Designing a minibinder against a bacterial DUF5675 protein

The surface our binder covers is made mostly of strands, with aliphatic and aromatic side chains in the middle and charges around the edge. The target is a bacterial DUF5675 domain-containing protein, and the binder, 91 residues long, lays its second and third helices across it.

Target: MNPICKIVRLEQGVDGALGAMVLYGHYFCSILMPDDNDPKRFQIPAGKYQCKRFHGTKWKDTFEIIVPGHTALLFHSGNTEDASLGCILLGMYPDKLRGQRAILNSGFTFRNFMNLMNNVQEFDLEIVDLY

Starting binder: MEELLKKFLDHVERQAKAPDPDEVGRVFAELLEELVNLEVPEDKKEIKREVARTFAKVAALLILAIEKNDKKGLKRIYKFAKKFVKKMRKQ

A model of the two together, with the target as the first chain:
């Protein structure tokens, strides 16, 4: 595992793209992102990115994924695709909420991620598609 | 593929007997990486995707069960993993 953070996207549909995050060479959590065919949302393409610590109004301490032409693409909490216009949502495990693709215990999982990354200002991310 | 399925099942069995969440994290990272890099014929690509989804789901379920000290849950996960591997071997 070469980058500090690797996301493997495993499936997608109209209700989002599910994947797994590997962090420091260990399976860490599930992730949810917009699918690649939603005109209202942006799916970060597969590829390599730098992430930098980010301090905003709604999300006071997180990381931004640096994608040319975009701003404020962040890691944060949320259970379903409608919580993201392009951000990467973190959760403990996949399930369904009201018939939609979801990730559960997202708040707890996001806090654990930020605790683990407490002394990190930037890191490399790779996103790969397995579909 | 057979080697990956054997590693997966052996590990889930070990977790049902002697849970260790760090080993789950490490082994499933290895399994996912090896699976991502495994070249398969076109007619086996859907099987590869199903295996990848199952590895990720089982990793999440194992970590949750270990965190909750749910020994019965670990055994249920092992039974599921065993059924899944038998299914994949028939394909």
């Amino acid at each position: 595992m070469n980058p500090i953070c690797k996301i493997v996207r495993l499936e997608q549909g109209v209700d989002g793209a599910l994947g797994a995050m590997v962090l420091y060479g260990h399976y860490f959590c599930s992730i949810l992102m917009p699918d690649d065919n939603d005109p209202k949302r942006f799916q970060i393409p597969a590829g390599k990115y730098q992430c930098k610590r980010f301090h905003g109004t709604k999300w006071k301490d997180t990381f931004e994924i640096i994608v040319p032409g975009h701003t404020a693409l962040l890691f944060h909490s949320g259970n379903t695709e409608d919580a993201s216009l392009g951000c990467i949502l973190l959760g403990m495990y996949p399930d369904k909420l009201r018939g939609q693709r979801a990730i559960l215990n997202s708040g707890f999982t996001f806090r654990n991620f930020m605790n683990l990354m407490n002394n990190v200002q930037e890191f490399d991310l790779e996103i790969v598609d397995l579909y | 593929m057979e080697e990956l399925l054997k590693k997966f099942l052996d590990h889930v069995e070990r977790q049902a007997k002697a849970p260790d969440p760090d080993e789950v994290g490490r082994v499933f990272a290895e399994l996912l990486e090896e699976l991502v890099n495994l070249e398969v014929p076109e007619d086996k690509k859907e099987i590869k995707r199903e295996v990848a989804r199952t590895f990720a789901k089982v990793a999440a379920l194992l970590i949750l069960a270990i965190e909750k000290n749910d020994k019965k849950g670990l055994k249920r996960i092992y039974k599921f993993a065993k059924k899944f591997v038998k299914k994949m071997r028939k394909q």

Every structure and every effect on binding here is a computer prediction, not a measurement. Each design makes replacements in the template, meaning the best binder so far, and is compared with it.

1. What do R26Q and E33F together do to binding? They are predicted to impair it. Binder position 26, on helix 2, still rests against target H26. Position 33 trades a salt bridge with target K6 for packing against K6, V8 and V22. The new ring may not repay the lost charge pair, though neither replacement is tested alone.

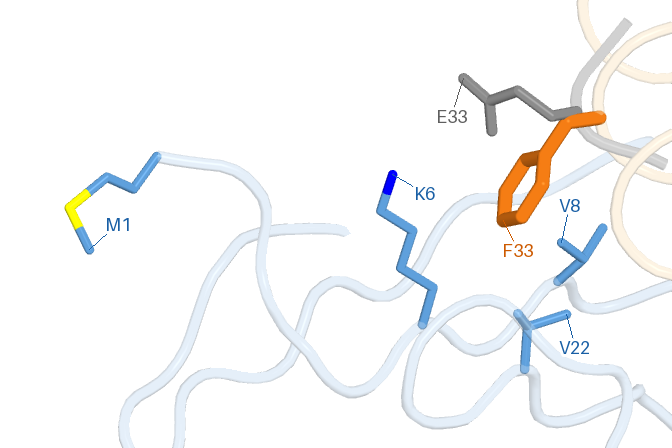
E33F beside target K6, V8 and V22, with the old side chain gray, the new one orange and target residues blue. The close-ups each come from a single predicted structure, whose polar contacts are dashed; some don't hold up in repeat predictions, and the text doesn't count them.

2. Do R49V and R53V affect how the binder holds the target? They seem to: predicted binding improves. On helix 3, position 49 moves from target L130 and Y131 to E11. Position 53 gives up target L10 and its salt bridge to E11, packing against E11 and L18. Binder F28 and L32 also reach target Y27. Compact valines may let the helices settle better, but the credit belongs to the pair, which enters the template.

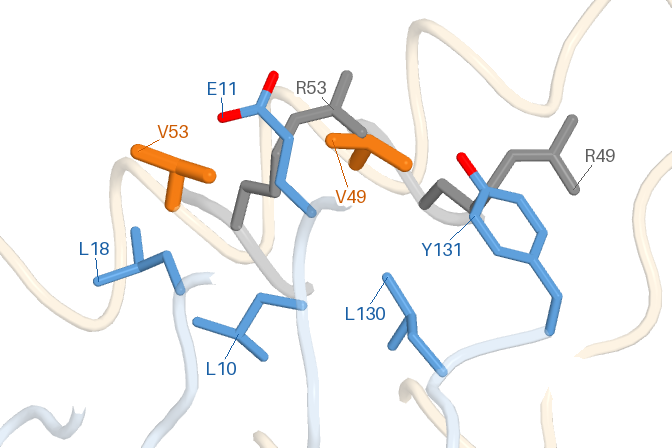
R49V and R53V with target L10, E11, L18, L130 and Y131.

3. Which way does binding move with A56F and K57V? Sharply downward, by prediction. Binder A56 had lain just within reach of target L10, Y27, S30 and P94, and K57 against Y93 and P94. Now no reliable bound arrangement emerges, so there are no new contacts to interpret and we cannot divide the blame.

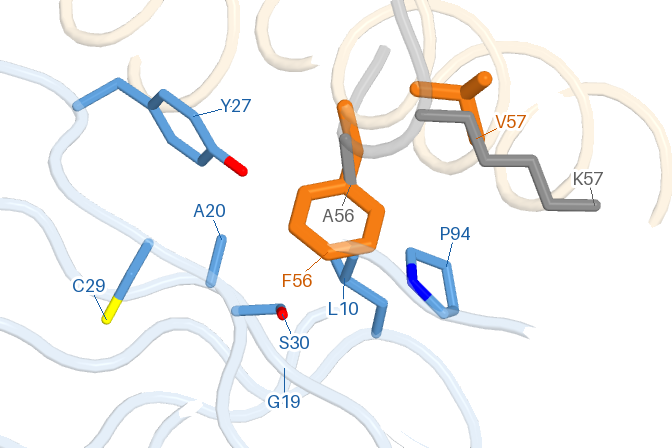
A56F and K57V with target L10, Y27, S30 and P94.

4. How do V53A and K57I change affinity? They probably lower it greatly. Alanine at 53 leaves target E11 and L18 and only grazes L10, while isoleucine at 57 keeps target P94 but loses Y93. Both side chains are shorter, and either loss of reach could matter.

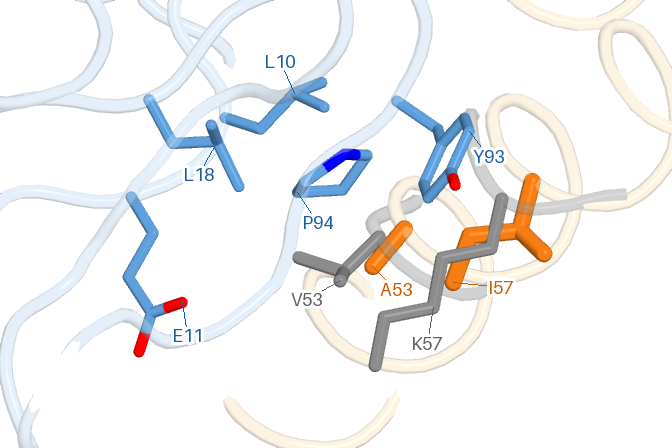
V53A and K57I with target L10, E11, L18, Y93 and P94.

5. Is V36A beneficial, detrimental or neutral? Strongly detrimental, the prediction says. The valine on helix 2 packs against target V8, whereas alanine hardly reaches V8 or L130. Removing two methyl groups presumably leaves this hydrophobic patch poorly covered.

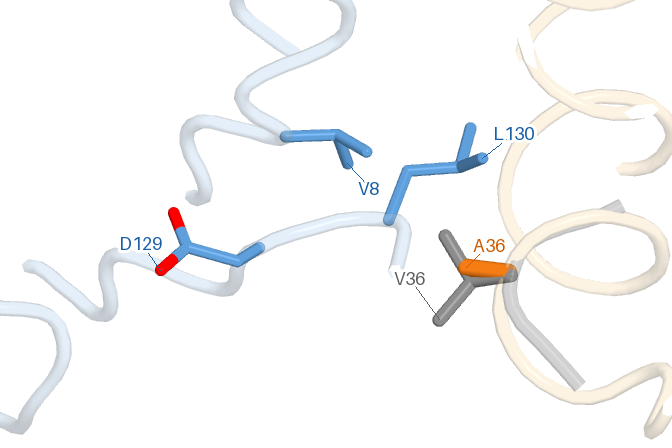
V36A with target V8, D129 and L130.

6. What does A60L do to binding? It is expected to impair it badly. The alanine on helix 3 sits against target M92 and Y93; leucine touches Y27 and M92 instead. Farther off, binder K48 loses its hydrogen bond to the backbone of target L130, and binder A52 leaves target L10. The extra bulk may displace the helix.

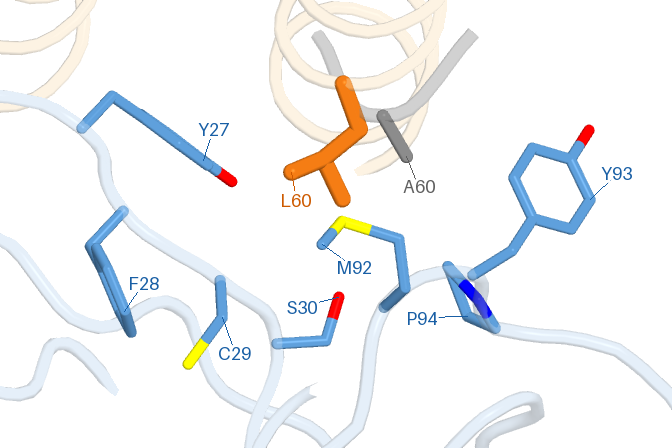
A60L with target Y27, M92, Y93 and P94.

7. Does R26L affect binding? It doesn't appear to in the prediction. Leucine lies against target H26 as arginine did, suggesting that this contact needs no positive charge. With no clear gain, the template keeps arginine.

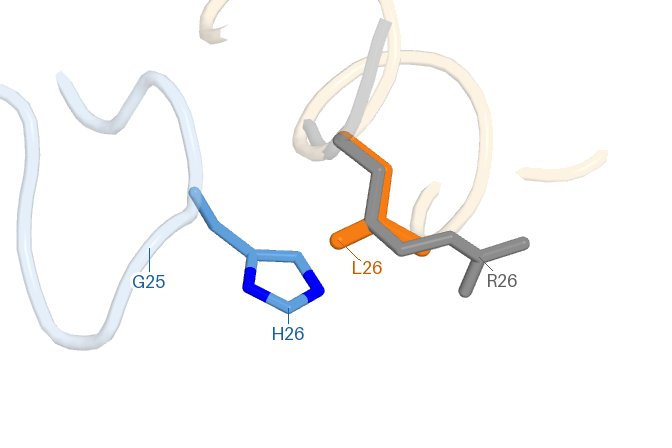
R26L with target G25 and H26.

8. In which direction does A29R take binding? The computed change is steeply downward. Arginine retains the alanine's contacts with target V22 and H26 and adds a hydrogen bond to the backbone of G25. But binder L35 and K48 both lose their hold on target L130. A long side chain here may tilt helix 2, costing more than the new bond supplies.

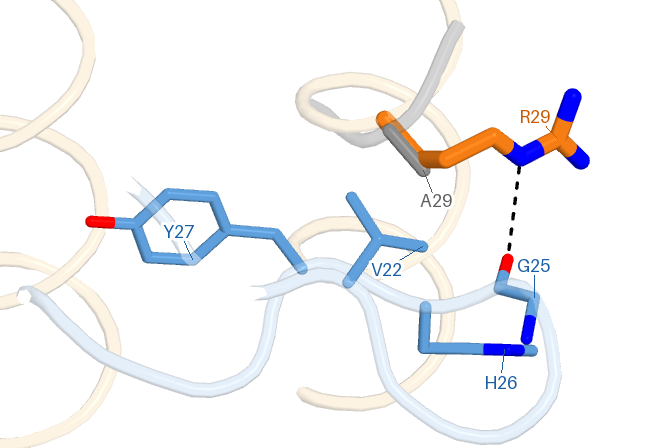
A29R with target V22, G25, H26 and Y27.

9. How does K57V alone change affinity? It probably lowers it a great deal. Valine keeps target P94 but loses Y93, as isoleucine did, and binder A60 and L61 part from target M92 and Y93, respectively. Lysine's long chain seems to suit this edge better than a short, branched one. This replacement could account for much of the decline in design 3.

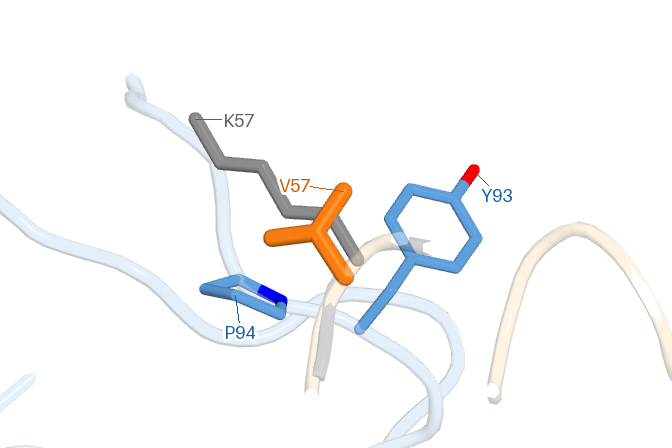
K57V with target Y93 and P94.

10. Would you call F28Y beneficial, detrimental or neutral? It is predicted to be detrimental. Either ring on helix 2 packs against target Y27, but with tyrosine, binder L35 loses target L130 and binder A52 loses target L10. The local contacts don't explain why a hydroxyl should do this.

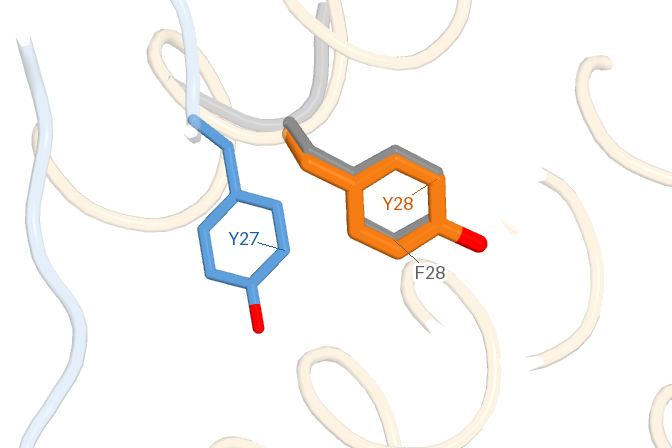
F28Y with target Y27.

11. What does A60G do to binding? It enhances predicted binding. Glycine only brushes target Y27, M92 and Y93, where alanine packed against the latter two. Nearby, binder A56 gains a backbone hydrogen bond to target Y27 and a contact with P94, while binder L32 shifts from target Y27 to V8. Glycine usually costs helix stability, but here it may allow a closer approach, consistent with the result for leucine. G60 joins the template.

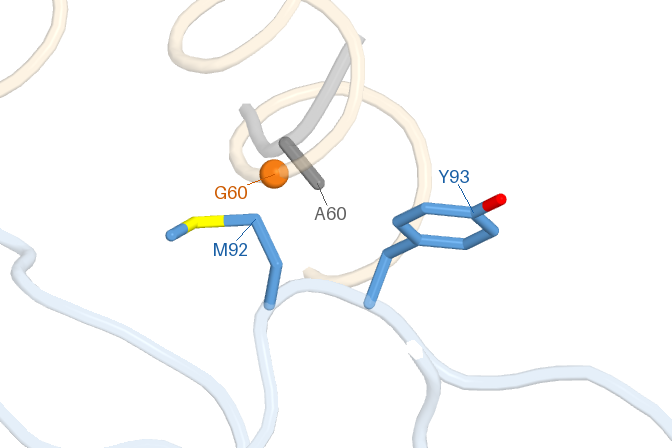
A60G with target M92 and Y93.

12. Does I63L alter binding? Apparently not, as modelled. Both isomers pack against target M92 from helix 3, so the position of the branch seems unimportant. The template keeps isoleucine.

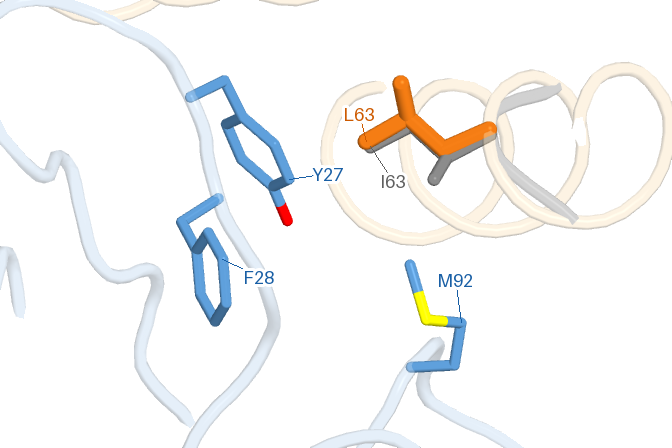
I63L with target Y27, F28 and M92.

13. Which way does A56K move binding? Far downward, according to the prediction. Lysine contacts target L10, A20, Y27 and S30 and hydrogen bonds to S30, replacing the alanine's P94 contact and backbone bond to Y27. Binder V36, V49 and A52 also lose contacts. A long, charged chain may wedge the surfaces apart.

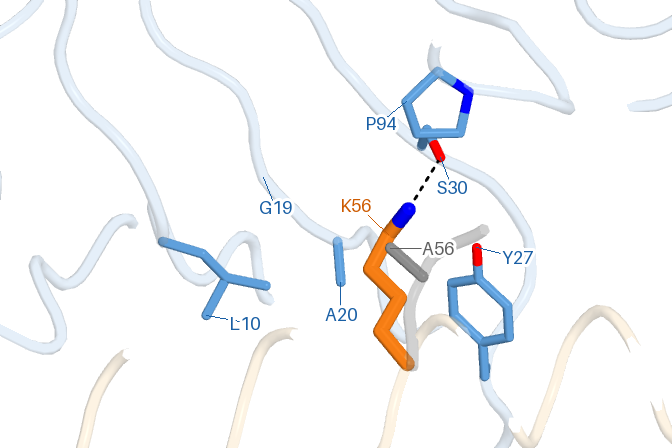
A56K with target L10, A20, Y27, S30 and P94.

14. How does E67R change affinity? It probably leaves it unchanged. Both side chains reach from helix 3 to target F108, so the contact likely depends on their hydrocarbon portions more than their charge. Glutamate stays.

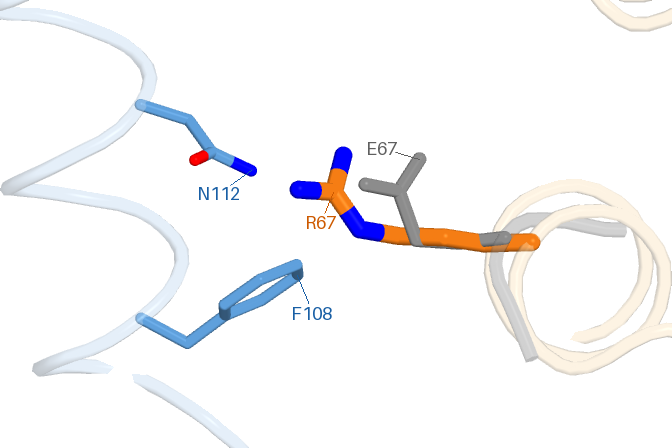
E67R with target F108 and N112.

15. Are L32I and K57R together beneficial, detrimental or neutral? Neutral, by prediction. Isoleucine on helix 2 keeps target V8 and adds Y27. Arginine preserves both the packing on target P94 and the salt bridge to D95 that lysine makes in this template. A long, positive side chain seems to serve either way, and the template stands.

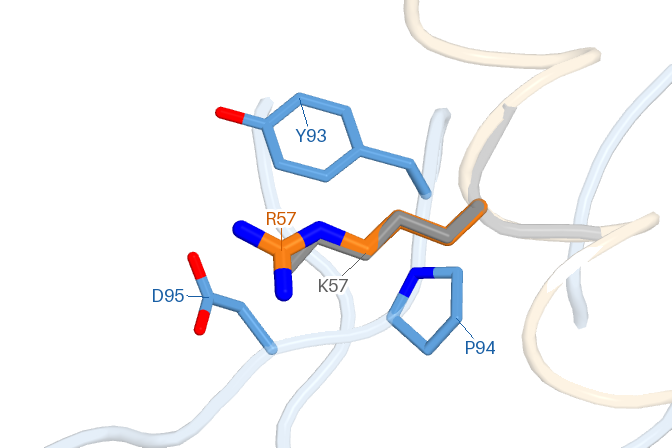
K57R with target Y93, P94 and D95.

16. What does A56D do to binding? It leaves predicted binding about the same. Aspartate gives up target P94 but keeps the backbone bond to Y27, packs against L10, Y27 and S30, and adds hydrogen bonds to Y27 and S30. Those bonds may offset the cost of burying a charge, and being shorter than lysine probably helps. Alanine remains.

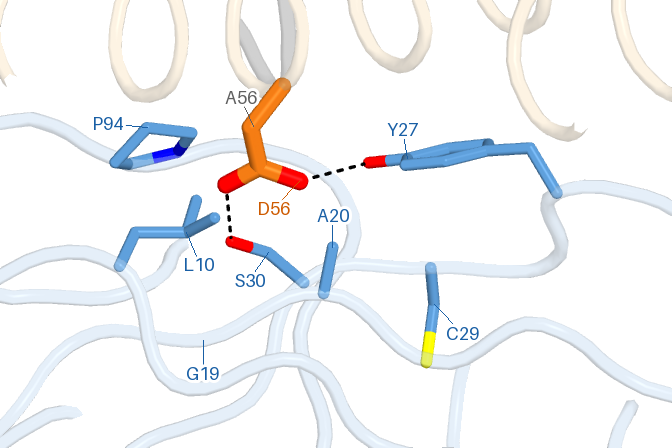
A56D with target L10, Y27, S30 and P94.

17. Do D22S and L32V affect binding? They don't appear to in the model. Serine on helix 2 loses the aspartate's hydrogen bond to target H26, while valine keeps target V8 and adds Y27. The bond may be dispensable, or the two effects may cancel. Neither replacement is adopted.

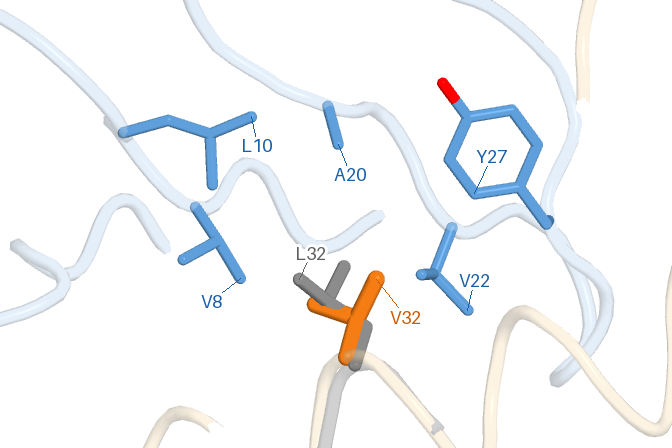
L32V with target V8, L10, V22 and Y27.

The best binder is design 11, carrying R49V, R53V and A60G. Its predicted binding is far better than the starting binder's, and its interface is modelled with confidence.

Final binder: MEELLKKFLDHVERQAKAPDPDEVGRVFAELLEELVNLEVPEDKKEIKVEVAVTFAKVAGLLILAIEKNDKKGLKRIYKFAKKFVKKMRKQ

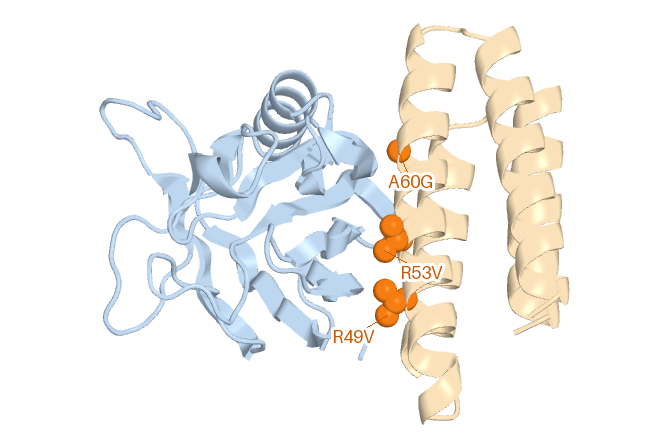
The final complex, with the target pale blue, the binder pale orange and side chains that differ from the start as orange spheres.

So what does this target want? The predictions favor two helices lying close against its strands. On helix 2, binder G25 pairs its backbone with target Y27, phenylalanine at 28 packs against that same residue, a small side chain at 29 faces target V22 and H26, and aliphatic residues at 32 and 36 cover target V8.

On helix 3, they favor valines at 49 and 53, taken together, by target E11 and L18; alanine or aspartate at 56 by target Y27; lysine or arginine at 57 by target P94 and D95; and glycine at 60. Hydrophobic residues at binder 61, 63 and 64 cover target M92, Y93 and F108, while binder positions 26 and 67 tolerate a change of charge.

They disfavor long or bulky side chains at binder 29, 56 and 60, alanine at 36, short branched residues at 57 and tyrosine at 28. An added contact seems worthwhile only if the rest of the interface stays seated.